Substitutions in a minibinder against a VapC9 PIN-like protein

The starting design is a 66-residue minibinder that lays two helices against a mostly helical patch of its target, the VapC9 PIN-like domain-containing protein from Candidatus Woesearchaeota.

Target: MFINRTKPTAKVTVEYNIILDTNFLLVPFQHKIDIFAEIDRICHFPYKLCIIDRSLDELKSIIEFQKGKNVRAAKLAIDLLKAKDLKTITTDDSEKDVDHHILDLVAGKSGNIVATLDKYLRDKLRSMHVPIIHLKCRGCLELEMYT

Starting design: DILDNLTPRERRRERRRLRREAAPLRPFIIEQLGAGNVTPEIAETIDEFLRVKAQEELEAEARRRQ

A model of the two together, with the target as the first chain:
Amino acid sequence: MFINRTKPTAKVTVEYNIILDTNFLLVPFQHKIDIFAEIDRICHFPYKLCIIDRSLDELKSIIEFQKGKNVRAAKLAIDLLKAKDLKTITTDDSEKDVDHHILDLVAGKSGNIVATLDKYLRDKLRSMHVPIIHLKCRGCLELEMYT
Amino acid sequence: DILDNLTPRERRRERRRLRREAAPLRPFIIEQLGAGNVTPEIAETIDEFLRVKAQEELEAEARRRQ
């Protein structure tokens, strides 16, 4: 990822955290999209892929309470997380869903991008001027960057 | 919405496209996980996912025909 092209002070805040919401981890299996290759294609800056700690719990909830292909997709998503070694961001113990944890994490801060399929989460992120990665069409992702 | 305006011919074209896009999902999933990480248990999960996905697609297609 990184090349030795840093200016004396450029390294301080240039690396983005790309936070994948839980349902975004299902995309490779449900839509046959290599999300990692797609993120690399659309993000021309240093970044680190992240999840919040609650995402594993949400996947386990899908496995326990849902049926059909989504259960198997959630099992495969757990295996994908193990294979890709994403950075885990710890959240507090407050009782709120994953979306609200993500919103609290990025509120009033720069350097975070959220990858999500959820239209309501995207609308909230847009109002906060937080960059978004989302599914644009069959087989591709799109980055919405705000300045 | 665009779905409300599809002719029967356009709907059949969409169905054919969806079938073509679903194959070959198994080798893609193996590549995503890394072939060296695919245990017999994980391979079984992959095959279960594919079987259930195919069944749900056939059921959805049958409901649309009713």

The binder's first helix lies along target P28, F29 and the K32–D34 loop, and reaches D79 and L80. Its second helix follows the target from G68 to D79, where nonpolar A73 and L76 sit among positively charged K69, R72 and K75. All structures and effects on binding here are computed, not measured.

Each mutant is made from and compared with the reference, the best design so far. Substitutions always refer to the binder.

1. Problem: Binder L25, in the first helix, rests against target K32. What does L25F do? Solution: The modelled interaction gets stronger, and this mutant becomes the reference. The ring keeps the K32 contact and also reaches target F29, so added aromatic packing is the likely benefit.

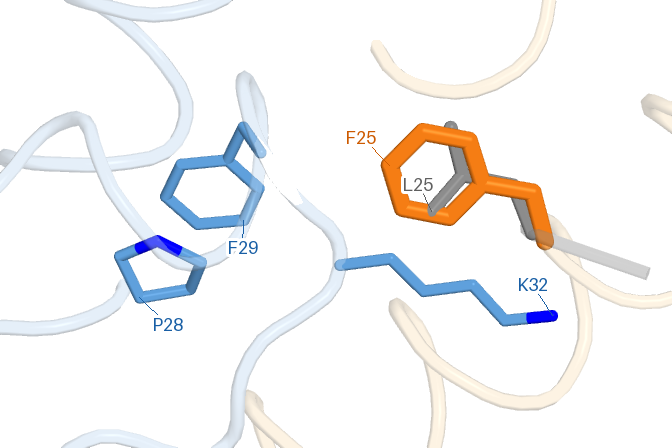
L25F beside target P28, F29 and K32, with the old side chain gray, the new one orange and target residues blue. In every panel, a dashed line is a polar contact in that particular model; a bond that most other predictions lack is treated as absent in the text.

2. Problem: One turn along, binder I29 touches target F29. How does I29M compare? Solution: Predicted binding is about the same, so the reference stays. Methionine also meets F29, and binder I46 picks up target L76. Either nonpolar side chain seems adequate here.

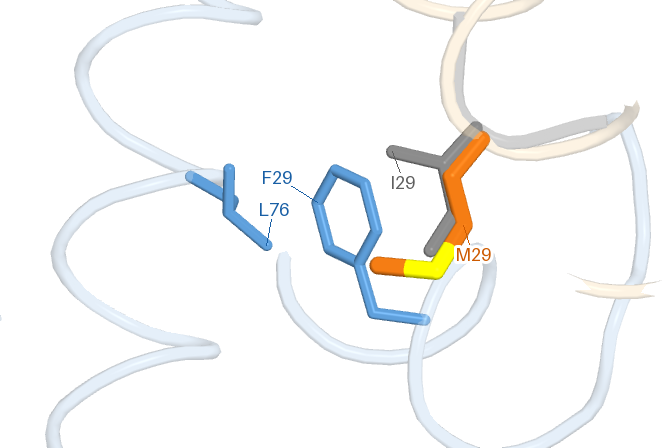
I29M with target F29 and L76.

3. Problem: Binder F25 contacts target F29 and K32, while T45, in the second helix, lies against target R72, K75 and L76. What follows from F25V with T45E? Solution: The modelled interaction strengthens, and both substitutions enter the reference. V25 only grazes K32, and E45 sits near the like charge of target D79, so their own contacts do not explain the gain. Binder E48 and V52 now pack against target R72, while some contacts with target K69 are lost. The second helix may settle more favorably, but neither substitution can be credited alone.

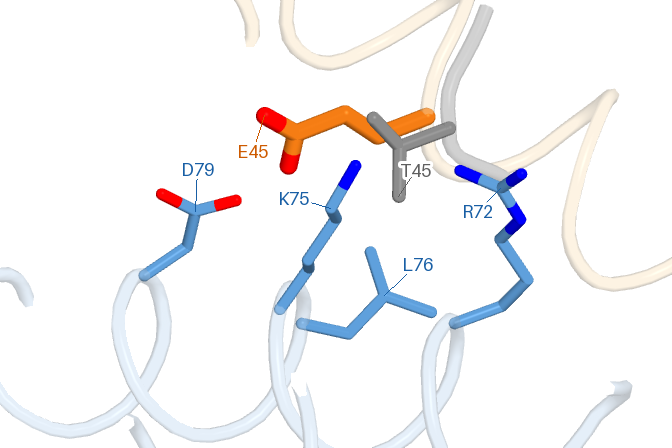
T45E with target R72, K75, L76 and D79.

4. Problem: Binder L33, in the first helix, meets target D79 and L80, and V52, in the second, covers target G68, K69 and R72. What happens with L33F and V52A? Solution: The pair weakens the modelled interaction and is dropped. F33 adds target F29 and L76, but A52 retains only K69. The packing lost with valine may outweigh what the ring adds.

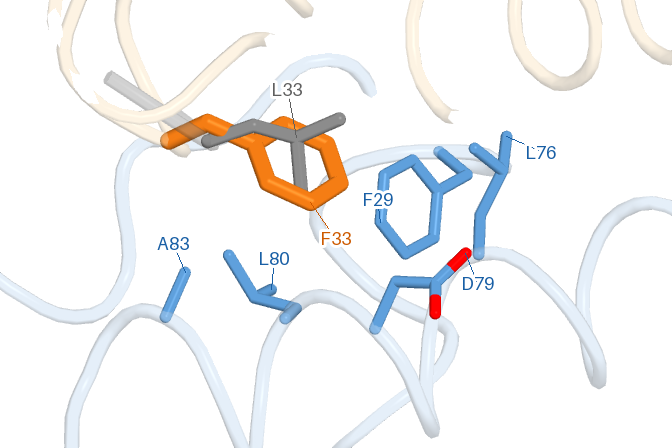
L33F with target F29, L76, D79, L80 and A83.

5. Problem: Binder Q32, in the first helix, hydrogen-bonds to target D34. What is the effect of Q32V? Solution: Little changes in predicted strength, and Q32 stays. Valine loses that bond but touches target P28, D34 and F36, and its backbone hydrogen-bonds to target K84. These gains plausibly offset the loss.

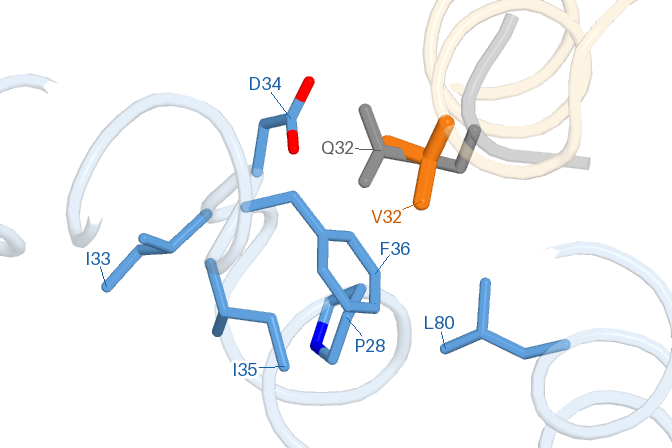
Q32V with target P28, D34, F36 and their neighbors.

6. Problem: Binder N5 lies in a loop with no lasting target contact, and L33 touches target D79 and L80. How do N5L and L33F fare together? Solution: The modelled interaction holds about level, leaving the reference in place. L5 makes no steady contact, while F33 adds target F29, L76 and A83 without evident benefit. This suggests that V52A was the costly part of mutant 4.

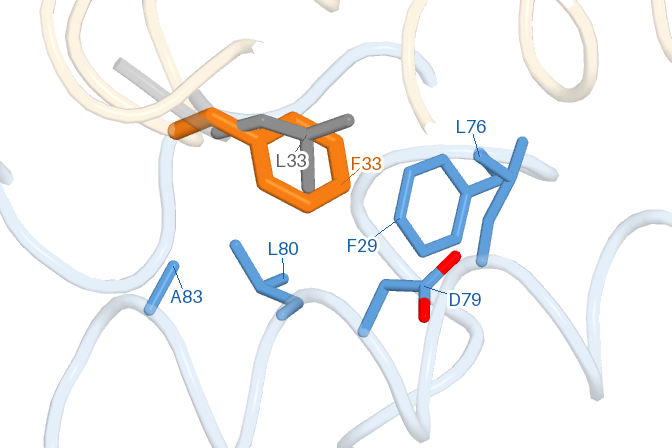
L33F amid target F29, L76, D79, L80 and A83.

7. Problem: Binder F49, in the second helix, sits among target F29, R72, A73 and L76. What does F49Q do? Solution: The modelled interaction becomes far weaker, so F49 is kept. Glutamine holds only R72 and L76, and binder V52 loses target G68 and K69. A polar amide is probably a poor substitute for a ring on this largely nonpolar surface.

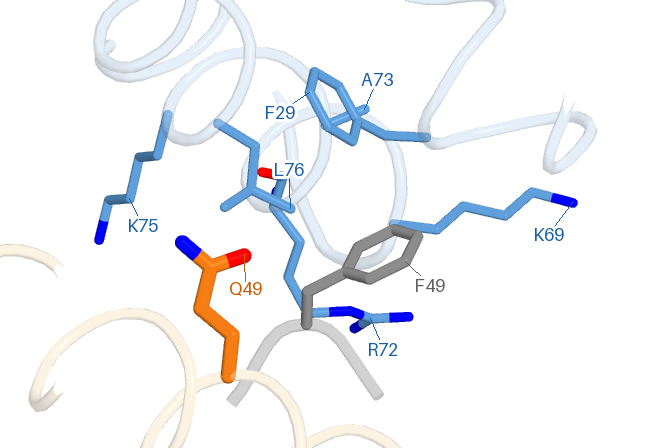
F49Q with target F29, R72, A73, L76 and their neighbors.

8. Problem: Binder Q32 bonds to target D34, and E56, in the second helix, touches target K69 and hydrogen-bonds to its backbone. What comes of Q32R with E56P? Solution: Predicted binding is much weaker, and neither is kept. The binder cannot be placed reliably, so its new contacts are unknown. Proline cannot make glutamate's hydrogen bond and may distort the helix, though arginine could also contribute.

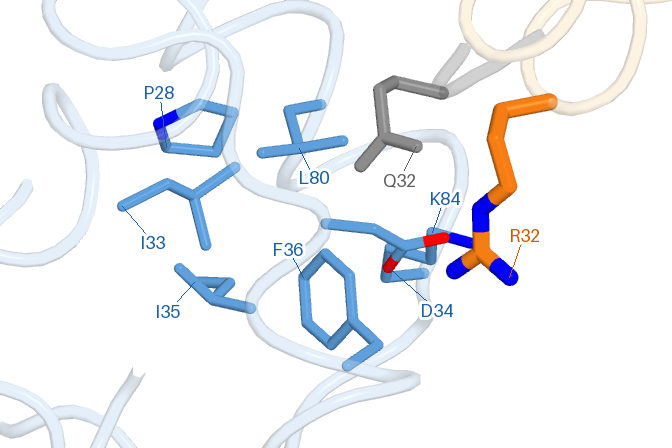
Q32R laid onto the earlier design's pose, near target P28, D34, F36 and K84.

9. Problem: Binder F28, in the first helix, spans target P28, K32, I33 and D34. How does F28V compare? Solution: It gives a weaker modelled interaction and is set aside. Valine has no lasting target contact, and binder Q32 trades its bond to D34 for one to the backbone of target I33. Valine appears too short to reach the loop.

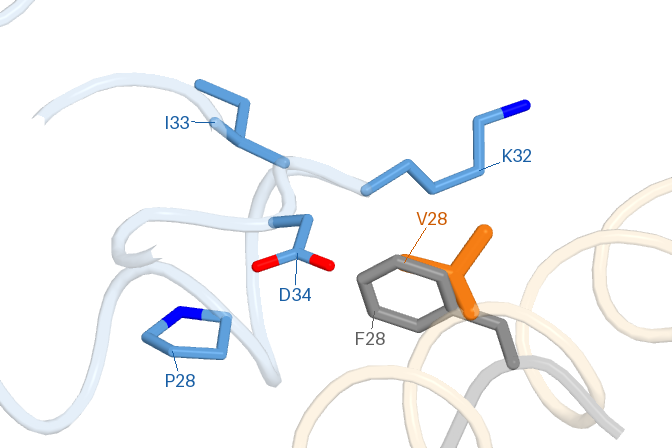
F28V with target P28, K32, I33 and D34.

10. Problem: In the second helix, binder E45 lies near target D79, and K53 just brushes target K69. What do E45P and K53Q do? Solution: The modelled interaction weakens sharply, and the reference stands. No dependable arrangement emerges for the complex. Proline within a helix is a likely cause, although the two substitutions are not separated.

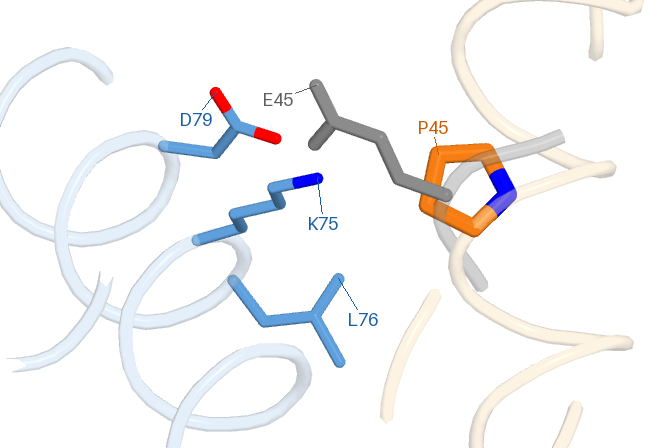
E45P with target K75, L76 and D79.

11. Problem: Binder E45 neighbors target D79, and E56 bonds to the backbone of target K69. What about E45W with E56S? Solution: The result is a far weaker modelled interaction, and both are discarded. The binder's placement is uncertain. Tryptophan may crowd the interface, or serine may be too short to reach K69.

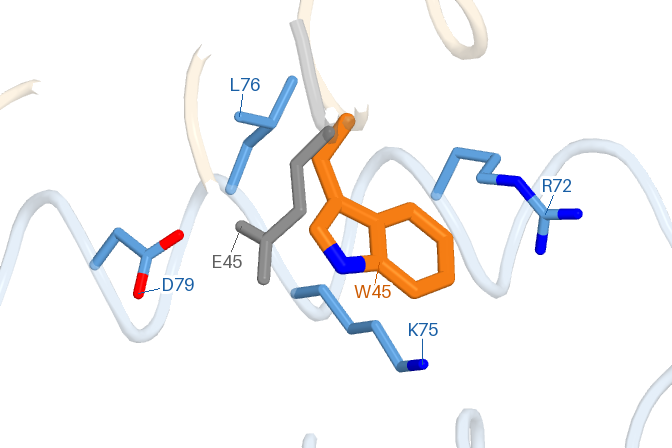
E45W with target R72, K75, L76 and D79.

12. Problem: E45D shortens the binder's acidic side chain near target D79 by one carbon. What follows? Solution: Predicted binding gets much weaker, so E45 remains. Aspartate is still near D79, and binder Q32 gains a backbone hydrogen bond to target K84, which does not explain the drop. Perhaps aspartate's poorer fit to a helix matters, or its charge has less freedom to turn from D79.

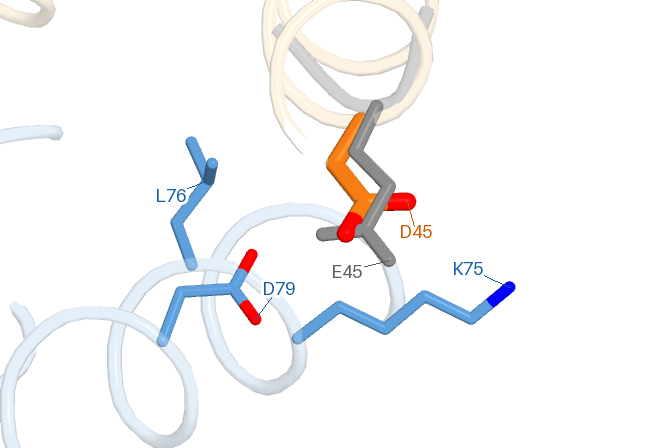
E45D with target K75, L76 and D79.

13. Problem: Binder E48, in the second helix, leans on target R72, and E56 engages target K69. How does E48K with E56V fare? Solution: The modelled interaction is greatly weakened, and the reference is unchanged. There is no trustworthy pose to inspect. Removing two acids and adding a lysine opposite a positive stretch of the target probably hurts, but each substitution's share is unknown.

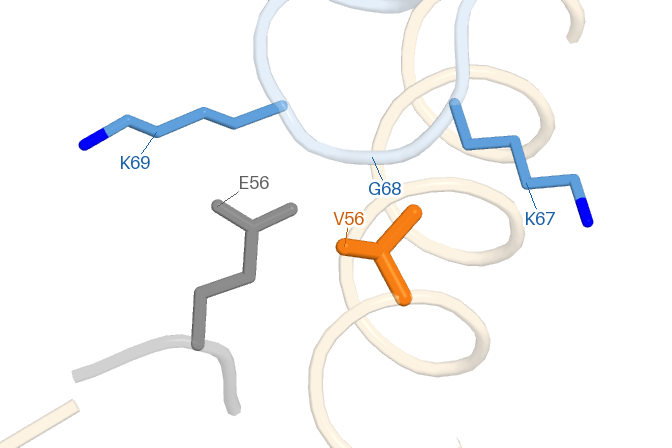
E56V laid onto the earlier design's pose, beside target K67, G68 and K69.

14. Problem: Binder I29 touches target F29, and V52 covers target G68, K69 and R72. What do I29L and V52G do? Solution: They weaken the modelled interaction and are not carried forward. L29 still meets F29, but G52 only skims R72, and binder E56 loses its hydrogen bond to K69. Glycine is the likelier cause, since it removes packing and tends to loosen helices.

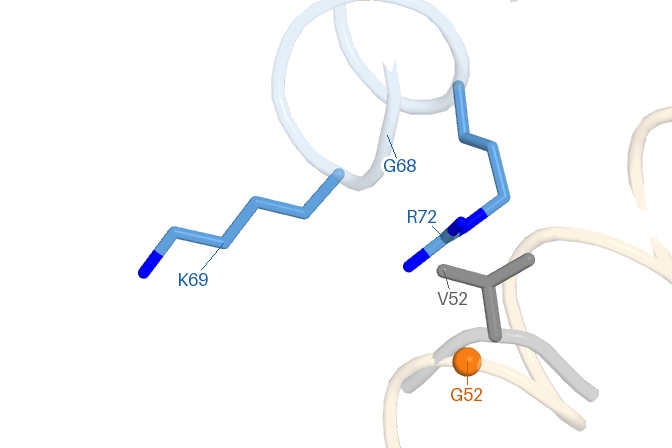
V52G with target G68, K69 and R72.

15. Problem: Binder loop residue N37 grazes target A83, and F49 contacts target F29, R72, A73 and L76. What results from N37F with F49Y? Solution: Modelled binding gets weaker, so the reference holds. F37 lies against target D79, K82 and A83, and Y49 keeps phenylalanine's partners, so the contacts offer no clear explanation. Burying tyrosine's hydroxyl could be costly, as could changing the loop.

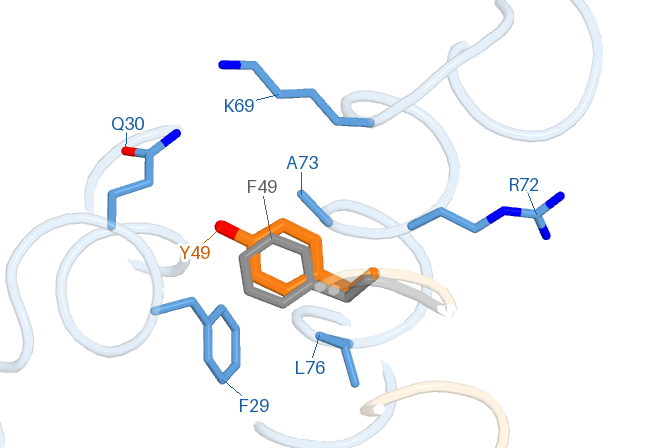
F49Y with target F29, R72, A73, L76 and their neighbors.

16. Problem: Binder E48 and F49 both touch target R72, and F49 also meets target F29, A73 and L76. What is the effect of E48Q with F49L? Solution: A much weaker modelled interaction rules the pair out. Q48 scarcely reaches R72, and L49 gains target K69 but loses F29 and A73. New salt bridges from binder E45 to target R72 and K75 do not compensate. As with F49Q, losing the ring probably matters, though E48Q may add to the cost.

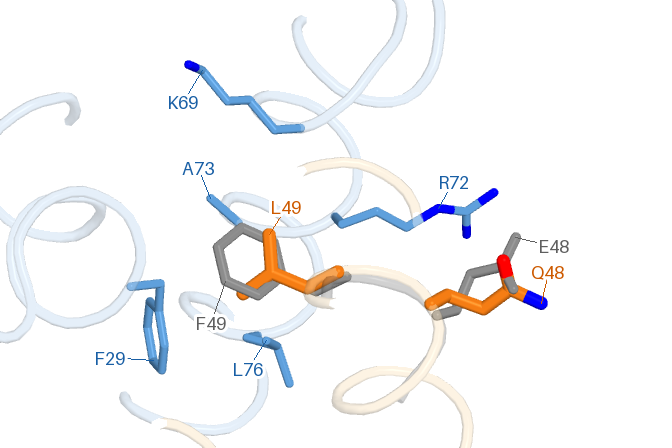
F49L and E48Q with target F29, K69, R72, A73 and L76.

17. Problem: Binder F28 rests on target P28, K32, I33 and D34. What does F28L do? Solution: The modelled interaction gets far weaker, and F28 stays. Leucine touches only K32, and binder Q32 again shifts its hydrogen bond from D34 to the I33 backbone. The loop seems to need a broad ring, though the contacts do not explain why leucine fares worse than valine.

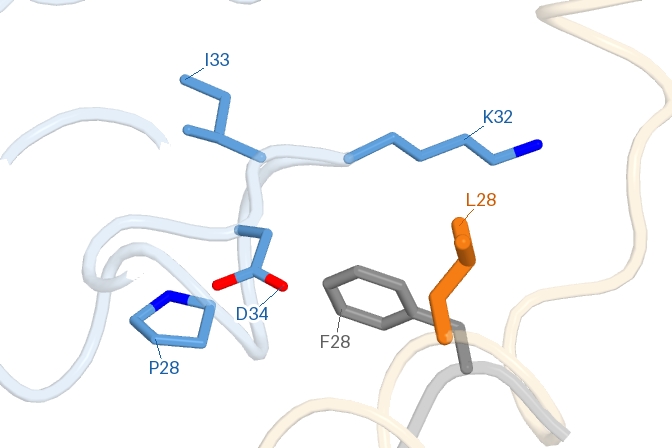
F28L with target P28, K32, I33 and D34.

The best design overall is mutant 3, which differs from the start by L25V and T45E. Its modelled interaction is stronger than the start's, and its interface is confidently predicted.

Final design: DILDNLTPRERRRERRRLRREAAPVRPFIIEQLGAGNVTPEIAEEIDEFLRVKAQEELEAEARRRQ

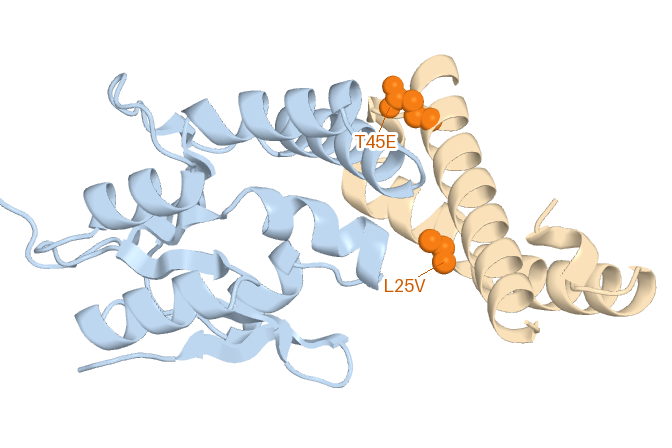
The final complex, with the target pale blue, the binder pale orange and side chains that differ from the start as orange spheres.

Against this target, the predictions favor two phenylalanine anchors on the binder: F28 against target P28 and the K32–D34 loop, and F49 among target F29, R72, A73 and L76. Around them, they favor glutamate over aspartate at binder position 45. On the less direct evidence of paired substitutions, they also favor valine's bulk at 52 and acidic E48 and E56 facing target R72 and K69.

Binder positions 29, 32 and 33 accept some other nonpolar side chains without predicted gain, and position 25 need not stay aromatic when E45 is present. The predictions argue against smaller side chains at either anchor and, less certainly, against proline or glycine in the second helix or loss of its negative charge opposite the target's basic residues.